User: The target is a putative hemocin immunity protein from Brucella: MEANGKIGPHQGIELKLMLEGKKPLAKFAADNGITAEQLGDADFAPYVKSGRIKQFTVQKFDGFVEWRIYCLPGEEWRAKLCVLMLEKGDDPYFRNLFDENDLHRIDGALLGYEKSDVEFFIETITKRRMQLTGQSI

The starting design is an 82-residue minibinder: MSEIERLASLGNSKEAIKLMDKFVKEYNKLYKKLSKKEQKKVDEQRKKVFFEVLERYPEAYGYGFFLVVLVKLISYIKKLLQ

A model of the two together, with the target as the first chain:
């Protein structure tokens, strides 16, 4: 389950929750024309500089999409797994082992989301997709 | 259902990933044909389109969101190139 500054149960409060120790990791995706102020992750910068928050980046689609991943110290394994999943997201073998819903469940766990929130999101997008296509898969 | 609504629903599916590669390549090809003045117009339009898609397609997420943005930007550039 992805966060783009507008979607997810921690929308708008990611930094606050991380500084309180209640959230281990946040991630943001933007095209290169959207500022961090517009996306909502600009306030992470001083904490990244001080080392209170660690940052990782992944470029996708010729740099049109930039993923910025922020984690608490000691939670870097979460960020490294996010990077791996983003880098492997185009690989046919990876996508045959993990369907989209599997990836949502993994992402939600890494982001510190409750399991019920992740399953509700999956149910919501599945119902919407079925309504638009008339297909059950 | 419109093609835009279908793209919005694709999320991070295999189809969404394939279309992102295709649409980014087309966007970059068309952008390079523009004058510097027109490129600046497109850069300002990207901000407008990003927030338009957020408002009009709340169901769009993941790469499906960016697909909708790209379709609208490609259409805009094609009008500039006419």
């Amino acid at each position: 389950m992805e966060a783009n500054g507008k979607i997810g149960p921690h929308q708008g409060i990611e930094l606050k929750l991380m500084l309180e120790g209640k959230k281990p990791l946040a991630k943001f995706a933007a095209d290169n024309g959207i500022t961090a102020e517009q996306l909502g992750d600009a306030d992470f910068a001083p904490y990244v500089k001080s080392g209170r928050i660690k940052q990782f980046t992944v470029q996708k689609f010729d740099g049109f999409v930039e993923w910025r991943i922020y984690c608490l110290p000691g939670e870097e394994w979460r960020a490294k797994l996010c990077v791996l999943m983003l880098e492997k997201g185009d690989d046919p073998y990876f996508r045959n082992l993990f369907d989209e819903n599997d990836l949502h469940r993994i992402d939600g766990a890494l982001l510190g989301y409750e399991k019920s929130d992740v399953e509700f999101f999956i149910e919501t997008i599945t119902k919407r997709r079925m309504q638009l296509t008339g297909q059950s898969i | 259902m419109s093609e835009i609504e279908r793209l919005a629903s694709l999320g991070n599916s295999k189809e969404a990933i394939k279309l992102m590669d295709k649409f980014v390549k087309e966007y970059n090809k068309l952008y390079k044909k523009l004058s510097k003045k027109e490129q600046k117009k497109v850069d300002e339009q990207r901000k407008k389109v990003f927030f338009e898609v957020l408002e009009r397609y709340p169901e769009a997420y993941g790469y499906g969101f960016f697909l909708v943005v790209l379709v609208k930007l490609i259409s805009y550039i094609k009008k500039l190139l006419q």

How does it sit?

Expert: The binder's second helix lies along target F61 and F64, and its third meets target D31, I34 and Q38. The following loop sets binder Y61 against the target's helices, while the fourth helix brings binder Y63 and F66 to its strands. All structures and effects on binding here are computer predictions, not laboratory measurements. Each step is compared with the parent, the best design so far.

User: The first step is F50Y, Y61F and L70N. Binder F50 touches target I34 and L39, and L70 touches target F64. Binder Y61 hydrogen-bonds to target E100 and rests against H104, F121 and I125. What happens?

Expert: The modelled interface improves greatly, and this becomes the parent. Y50 keeps target I34, and N70 keeps target F64. Binder F61 gives up the hydrogen bond but retains its other neighbours and adds target A3. That largely hydrophobic patch may suit a plain ring, though no mutation can be credited alone.

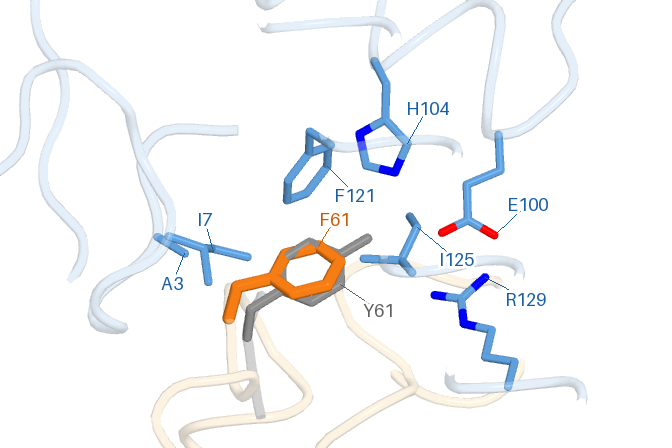
Y61F near target E100, H104, F121 and I125, with the old side chain gray, the new one orange and target residues blue. Each close-up shows one of several predicted models, with close polar atoms joined by dashes; the discussion ignores those that don't recur across predictions.

User: What about Y50V and F61H? Y50 leans on target I34, and binder F61 on target A3, H104, F121 and I125.

Expert: A large predicted loss follows, with no reliable placement of the binder. Valine has less reach and histidine is more polar, so either could weaken a hydrophobic contact.

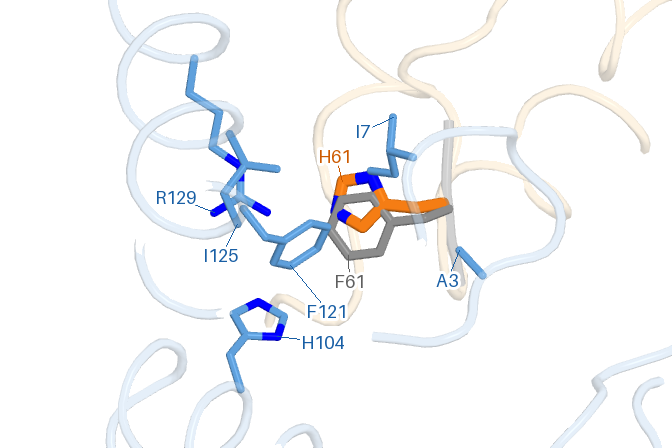
F61H, laid onto the parent's pose, near target H104, F121 and I125.

User: Next come K47Q and F66Y. K47 touches target Q38, while F66 covers target A29, A30, D31 and V65.

Expert: The modelled interface deteriorates. Q47 and Y66 hydrogen-bond to the backbone of target G33 and A29 respectively, but Y66 leaves A30, and binder Y63 loses its hydrogen bond to target W67. The new bonds apparently do not make up for the disturbed fit.

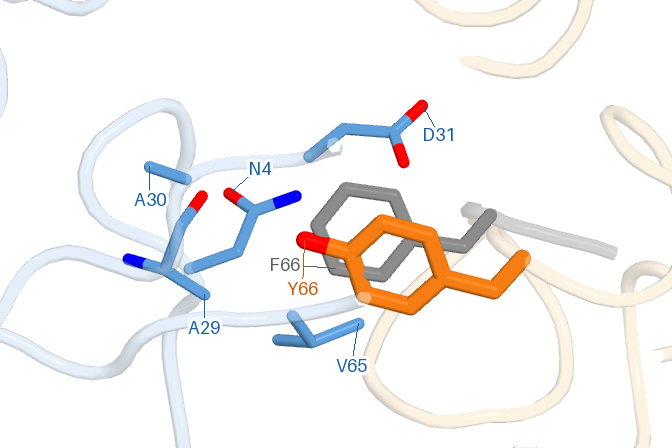
F66Y beside target A29, A30, D31 and V65.

User: And Y63I with N70Y? Y63 lies against target F61 and W67, hydrogen-bonding to the latter, and N70 touches target F64.

Expert: The predicted loss is large, and the binder's position becomes uncertain. Isoleucine lacks both the ring and the hydroxyl that meet target W67, although added bulk at binder position 70 could also be responsible.

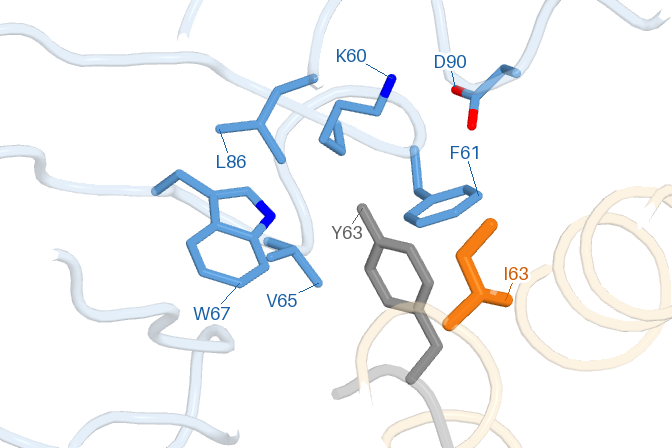
Y63I near target F61, V65 and W67.

User: K14 rests against target R95, and Y27 against target F64. How do K14S and Y27D fare?

Expert: The modelled interface deteriorates sharply, leaving no trustworthy pose. Both side chains shrink, and aspartate would put a charge beside a hydrophobic ring, a plausible cost.

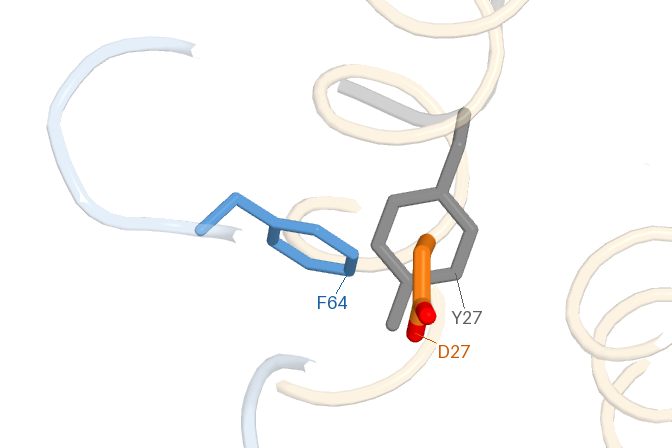
Y27D beside target F64.

User: Suppose F61L accompanies F66Y. Binder F61 sits by target A3, H104, F121 and I125, and F66 by target A29, A30, D31 and V65.

Expert: That gives a large predicted loss. L61 no longer reaches target H104, and Y66 trades target A29 and A30 for N4. This fares worse than the earlier pair containing F66Y, hinting that leucine fills the aromatic's place poorly.

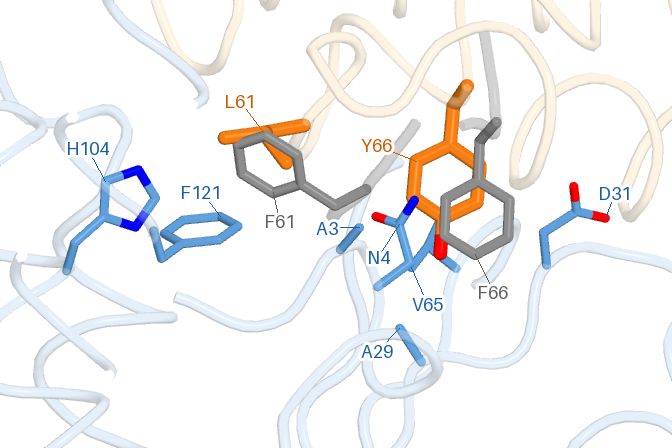
F61L and F66Y among target A29, D31, V65, H104 and F121.

User: What of S9M, N28F and F66H? S9's backbone hydrogen-bonds to target R129, N28 grazes target F64, and F66 covers target A29 through D31 and V65.

Expert: The modelled interface deteriorates badly. Yet M9 keeps the backbone bond and spreads over target I125, R128, R129 and L132, F28 meets target F64, and H66 hydrogen-bonds to target D31. These additions do not explain the result, though H66, like tyrosine, loses target A30.

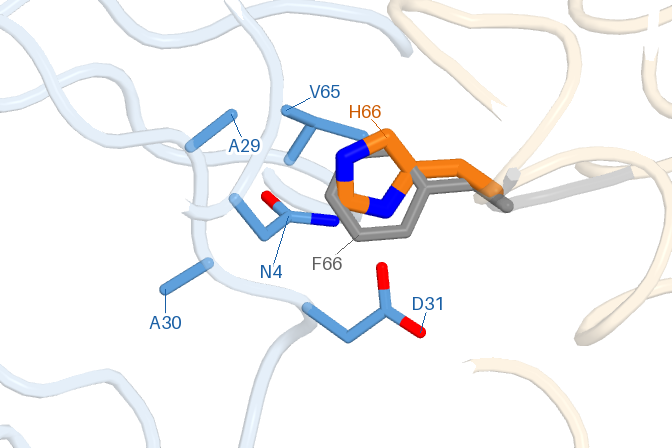
F66H beside target A29, A30, D31 and V65.

User: Consider E55R and F66R. E55 forms a salt bridge with target K6, and F66 has the same strand contacts.

Expert: The result is a large predicted loss. R55 finds no lasting partner. R66 forms a salt bridge with target D31 and hydrogen-bonds to the A29 backbone, but abandons A30 and V65. This site seems to value nonpolar coverage over polar bonds, though the lost K6 bridge may contribute.

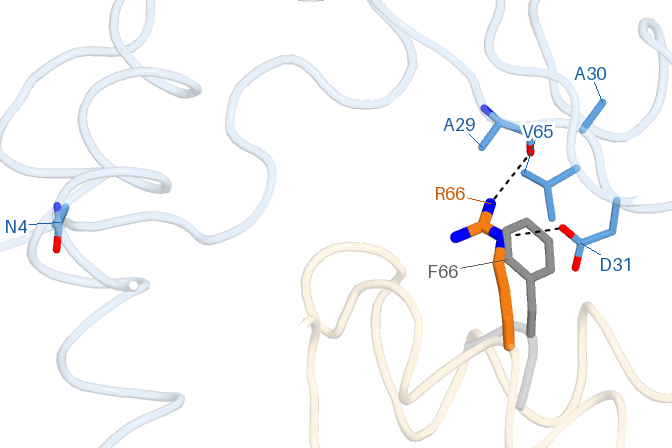
F66R near target A29, A30, D31 and V65.

User: V24 and Y27 both touch target F64. What do V24I and Y27W do?

Expert: The modelled interface deteriorates. Both larger residues still touch target F64, so the contacts offer no explanation; there may be little spare room.

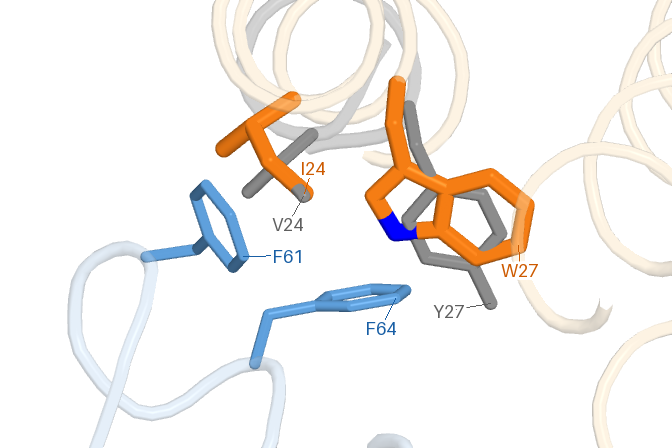
V24I and Y27W beside target F61 and F64.

User: How about E5L and P58L? E5 has a salt bridge to target R128, and P58 only brushes target G5, K6 and I7.

Expert: They bring a predicted loss. L5 touches target L132, and L58 meets target K6 and T124. However, the salt bridge goes, as do the contacts with target R95 and binder Y63's hydrogen bond. Replacing a rigid proline might alter the loop leading to Y63.

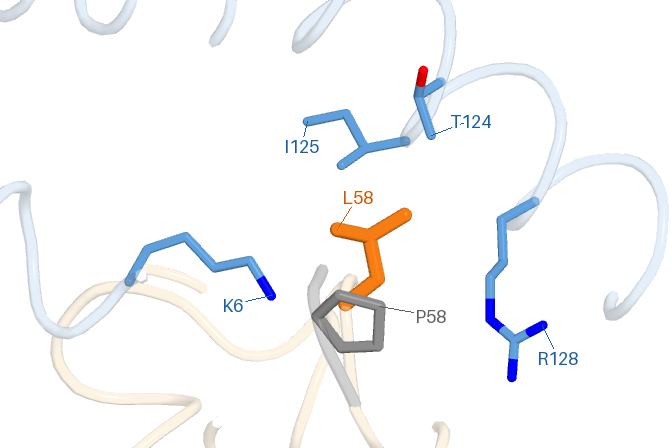
P58L near target K6 and T124, with the old binder laid onto the new pose.

User: Now S9Q, I17L and A60I. S9's backbone bonds to target R129, I17 touches target F61 and D90, and A60 skims target A3, N4 and G5.

Expert: The modelled interface deteriorates greatly, and the binder shifts. Q9 touches target L132 but loses the backbone bond, L17 keeps only target D90, and I60 makes no persistent contact. Any of these changes in shape could have unseated it.

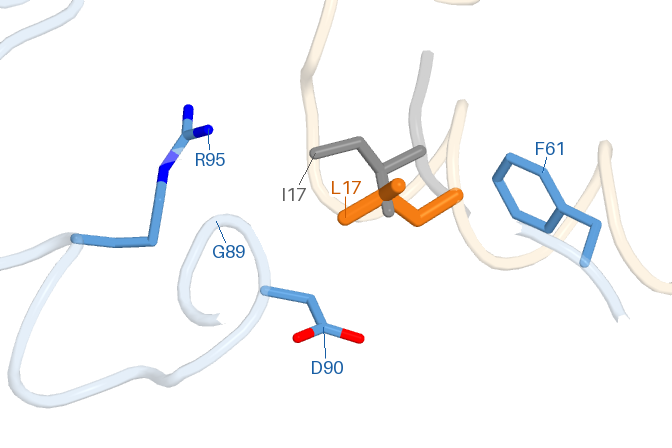
I17L near target F61, G89, D90 and R95.

User: What follows from S2D and E59H? S2 has no regular target partner, while E59 forms a salt bridge with target R128.

Expert: A predicted gain, so both mutations enter the parent. D2 stays free of the target, and H59 lies against target R128 without the bridge. Elsewhere, binder N28 hydrogen-bonds to target D62, and binder R46 to target N32. The benefit may come from this adjusted seating.

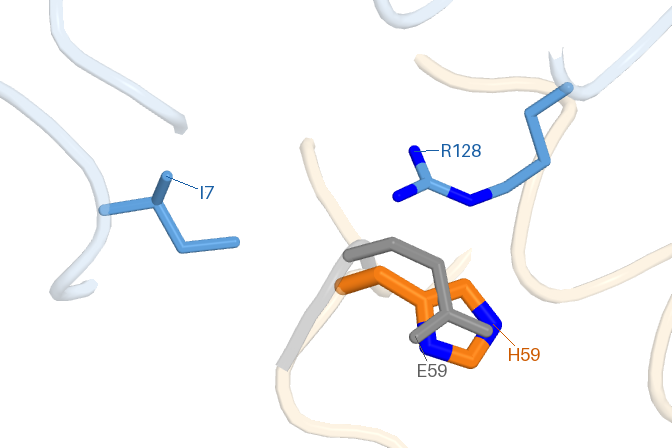
E59H beside target I7 and R128.

User: Y27 touches target F64, and Y50 now touches target D31 and I34. What happens with Y27F and Y50F?

Expert: The predicted loss is large, with no dependable pose. Only the hydroxyls are removed, so at least one seems to matter, though neither makes an evident hydrogen bond to the target in this parent.

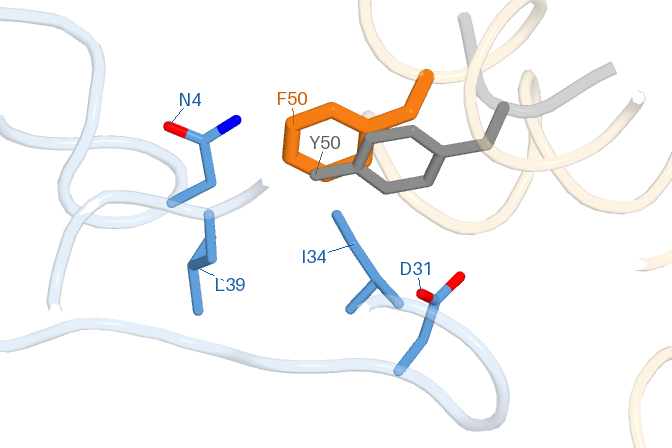
Y50F near target D31, I34 and L39.

User: And L54K with E55K? Neither residue consistently touches the target in this parent.

Expert: The modelled interface improves, and both lysines are carried forward. Neither makes a lasting target contact, so direct interactions cannot explain it. Added positive charge or an effect on the binder's own helix is possible.

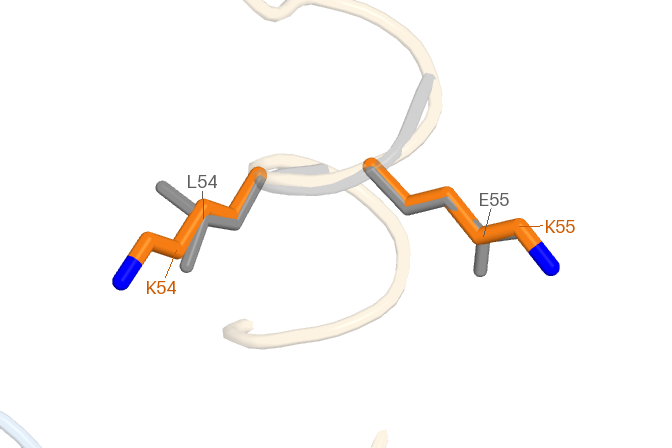
L54K and E55K, with no target residue close enough to draw.

User: Take I17R and P58W. I17 touches target F61, G89 and D90, while P58 has no stable contact.

Expert: This is a large predicted loss. R17 gains a salt bridge with target D90, and W58 reaches target I7 and T124. But the binder moves, losing K14's contact with target R95 and L10's backbone bond to target R129. The bulkier side chains may push it out of place.

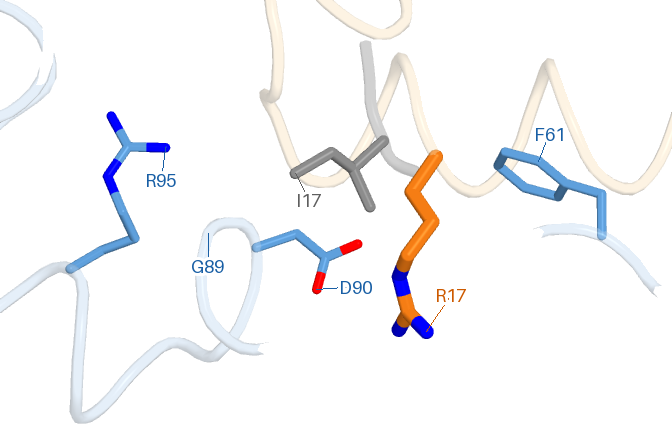
I17R near target F61, G89, D90 and R95.

User: What about F51Y, Y57R and V69A? F51 rests on target I34 and Q38, Y57 has no regular partner, and V69 just grazes target D31.

Expert: The modelled interface deteriorates. None of the new residues holds a target contact, and binder N28 loses its bond to target D62. Losing F51's hydrophobic contact is a likely contributor.

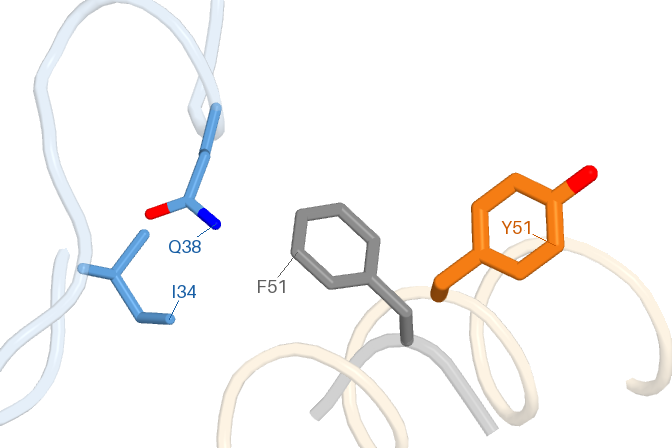
F51Y near target I34 and Q38.

User: R6 brushes target L132, and N70 touches target F64. How do R6E and N70Q compare?

Expert: They produce a predicted loss. Both keep the same neighbours, leaving the cause unclear; the charge reversal or the longer amide could be responsible.

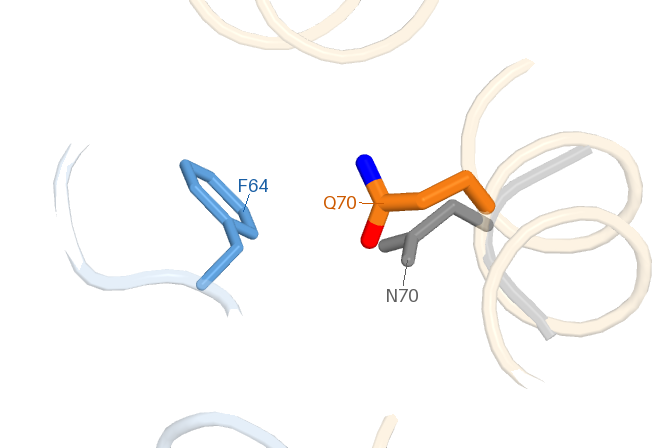
N70Q beside target F64.

User: And M20I with Y63S? M20 touches target F61, while Y63 lies against target F61 and W67 and hydrogen-bonds to W67.

Expert: The modelled interface deteriorates severely. I20 keeps its contact, but S63 loses target W67 and scarcely reaches target F61. Binder I17 and D21 also lose target F61. Together with the Y63I step, this suggests that tyrosine helps hold the cluster together.

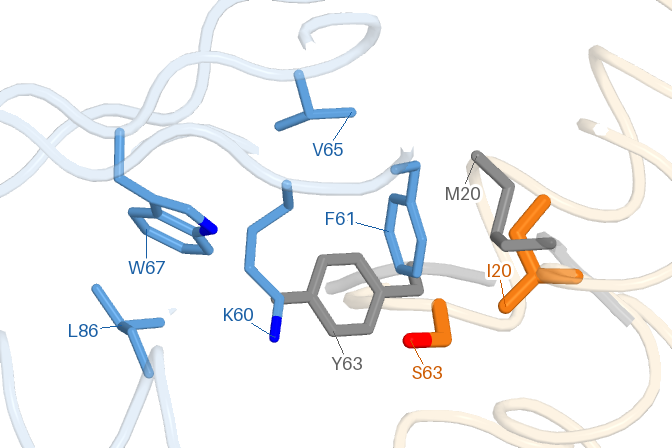
Y63S and M20I near target F61, V65 and W67.

User: Which design is best overall?

Expert: The one carrying S2D, F50Y, L54K, E55K, E59H, Y61F and L70N. It shows a large predicted gain over the start, with a confidently modelled interface.

Its sequence is: MDEIERLASLGNSKEAIKLMDKFVKEYNKLYKKLSKKEQKKVDEQRKKVYFEVKKRYPHAFGYGFFLVVNVKLISYIKKLLQ

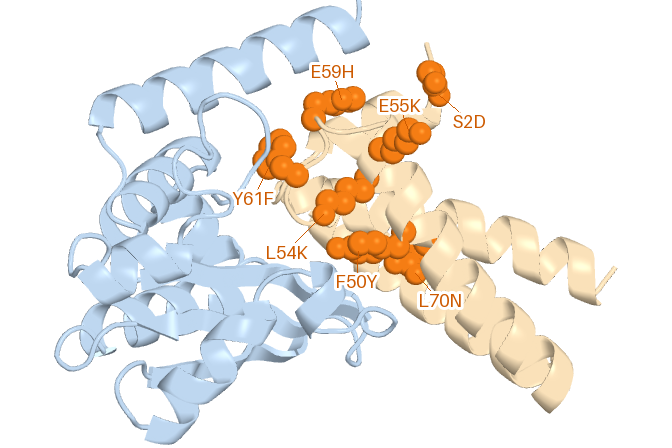
The final complex, with the target pale blue, the binder pale orange and side chains that differ from the start as orange spheres.

User: What does this target want from a binder?

Expert: The predictions favor well-fitted aromatics, although mutations always come in groups, so individual preferences are inferred. On the binder, they favor F61 against target F121 and I125, Y63 bonding to target W67, and F66 covering target A29 through D31 and V65. Binder Y50 and F51 cover target I34, with binder R46 forming a salt bridge to target D31.

Around target F61 and F64, they favor binder I17, M20, V24 and Y27, with the small amides N28 and N70 alongside. Binder H59 by target R128 and lysines at binder positions 54 and 55 also accompany predicted gains.

They disfavor polar or charged replacements for binder F66, smaller residues at binder positions 61 and 63, bulk at 58, and removing both hydroxyls at 27 and 50. A new hydrogen bond or salt bridge seldom appears to pay when the surrounding fit is disturbed.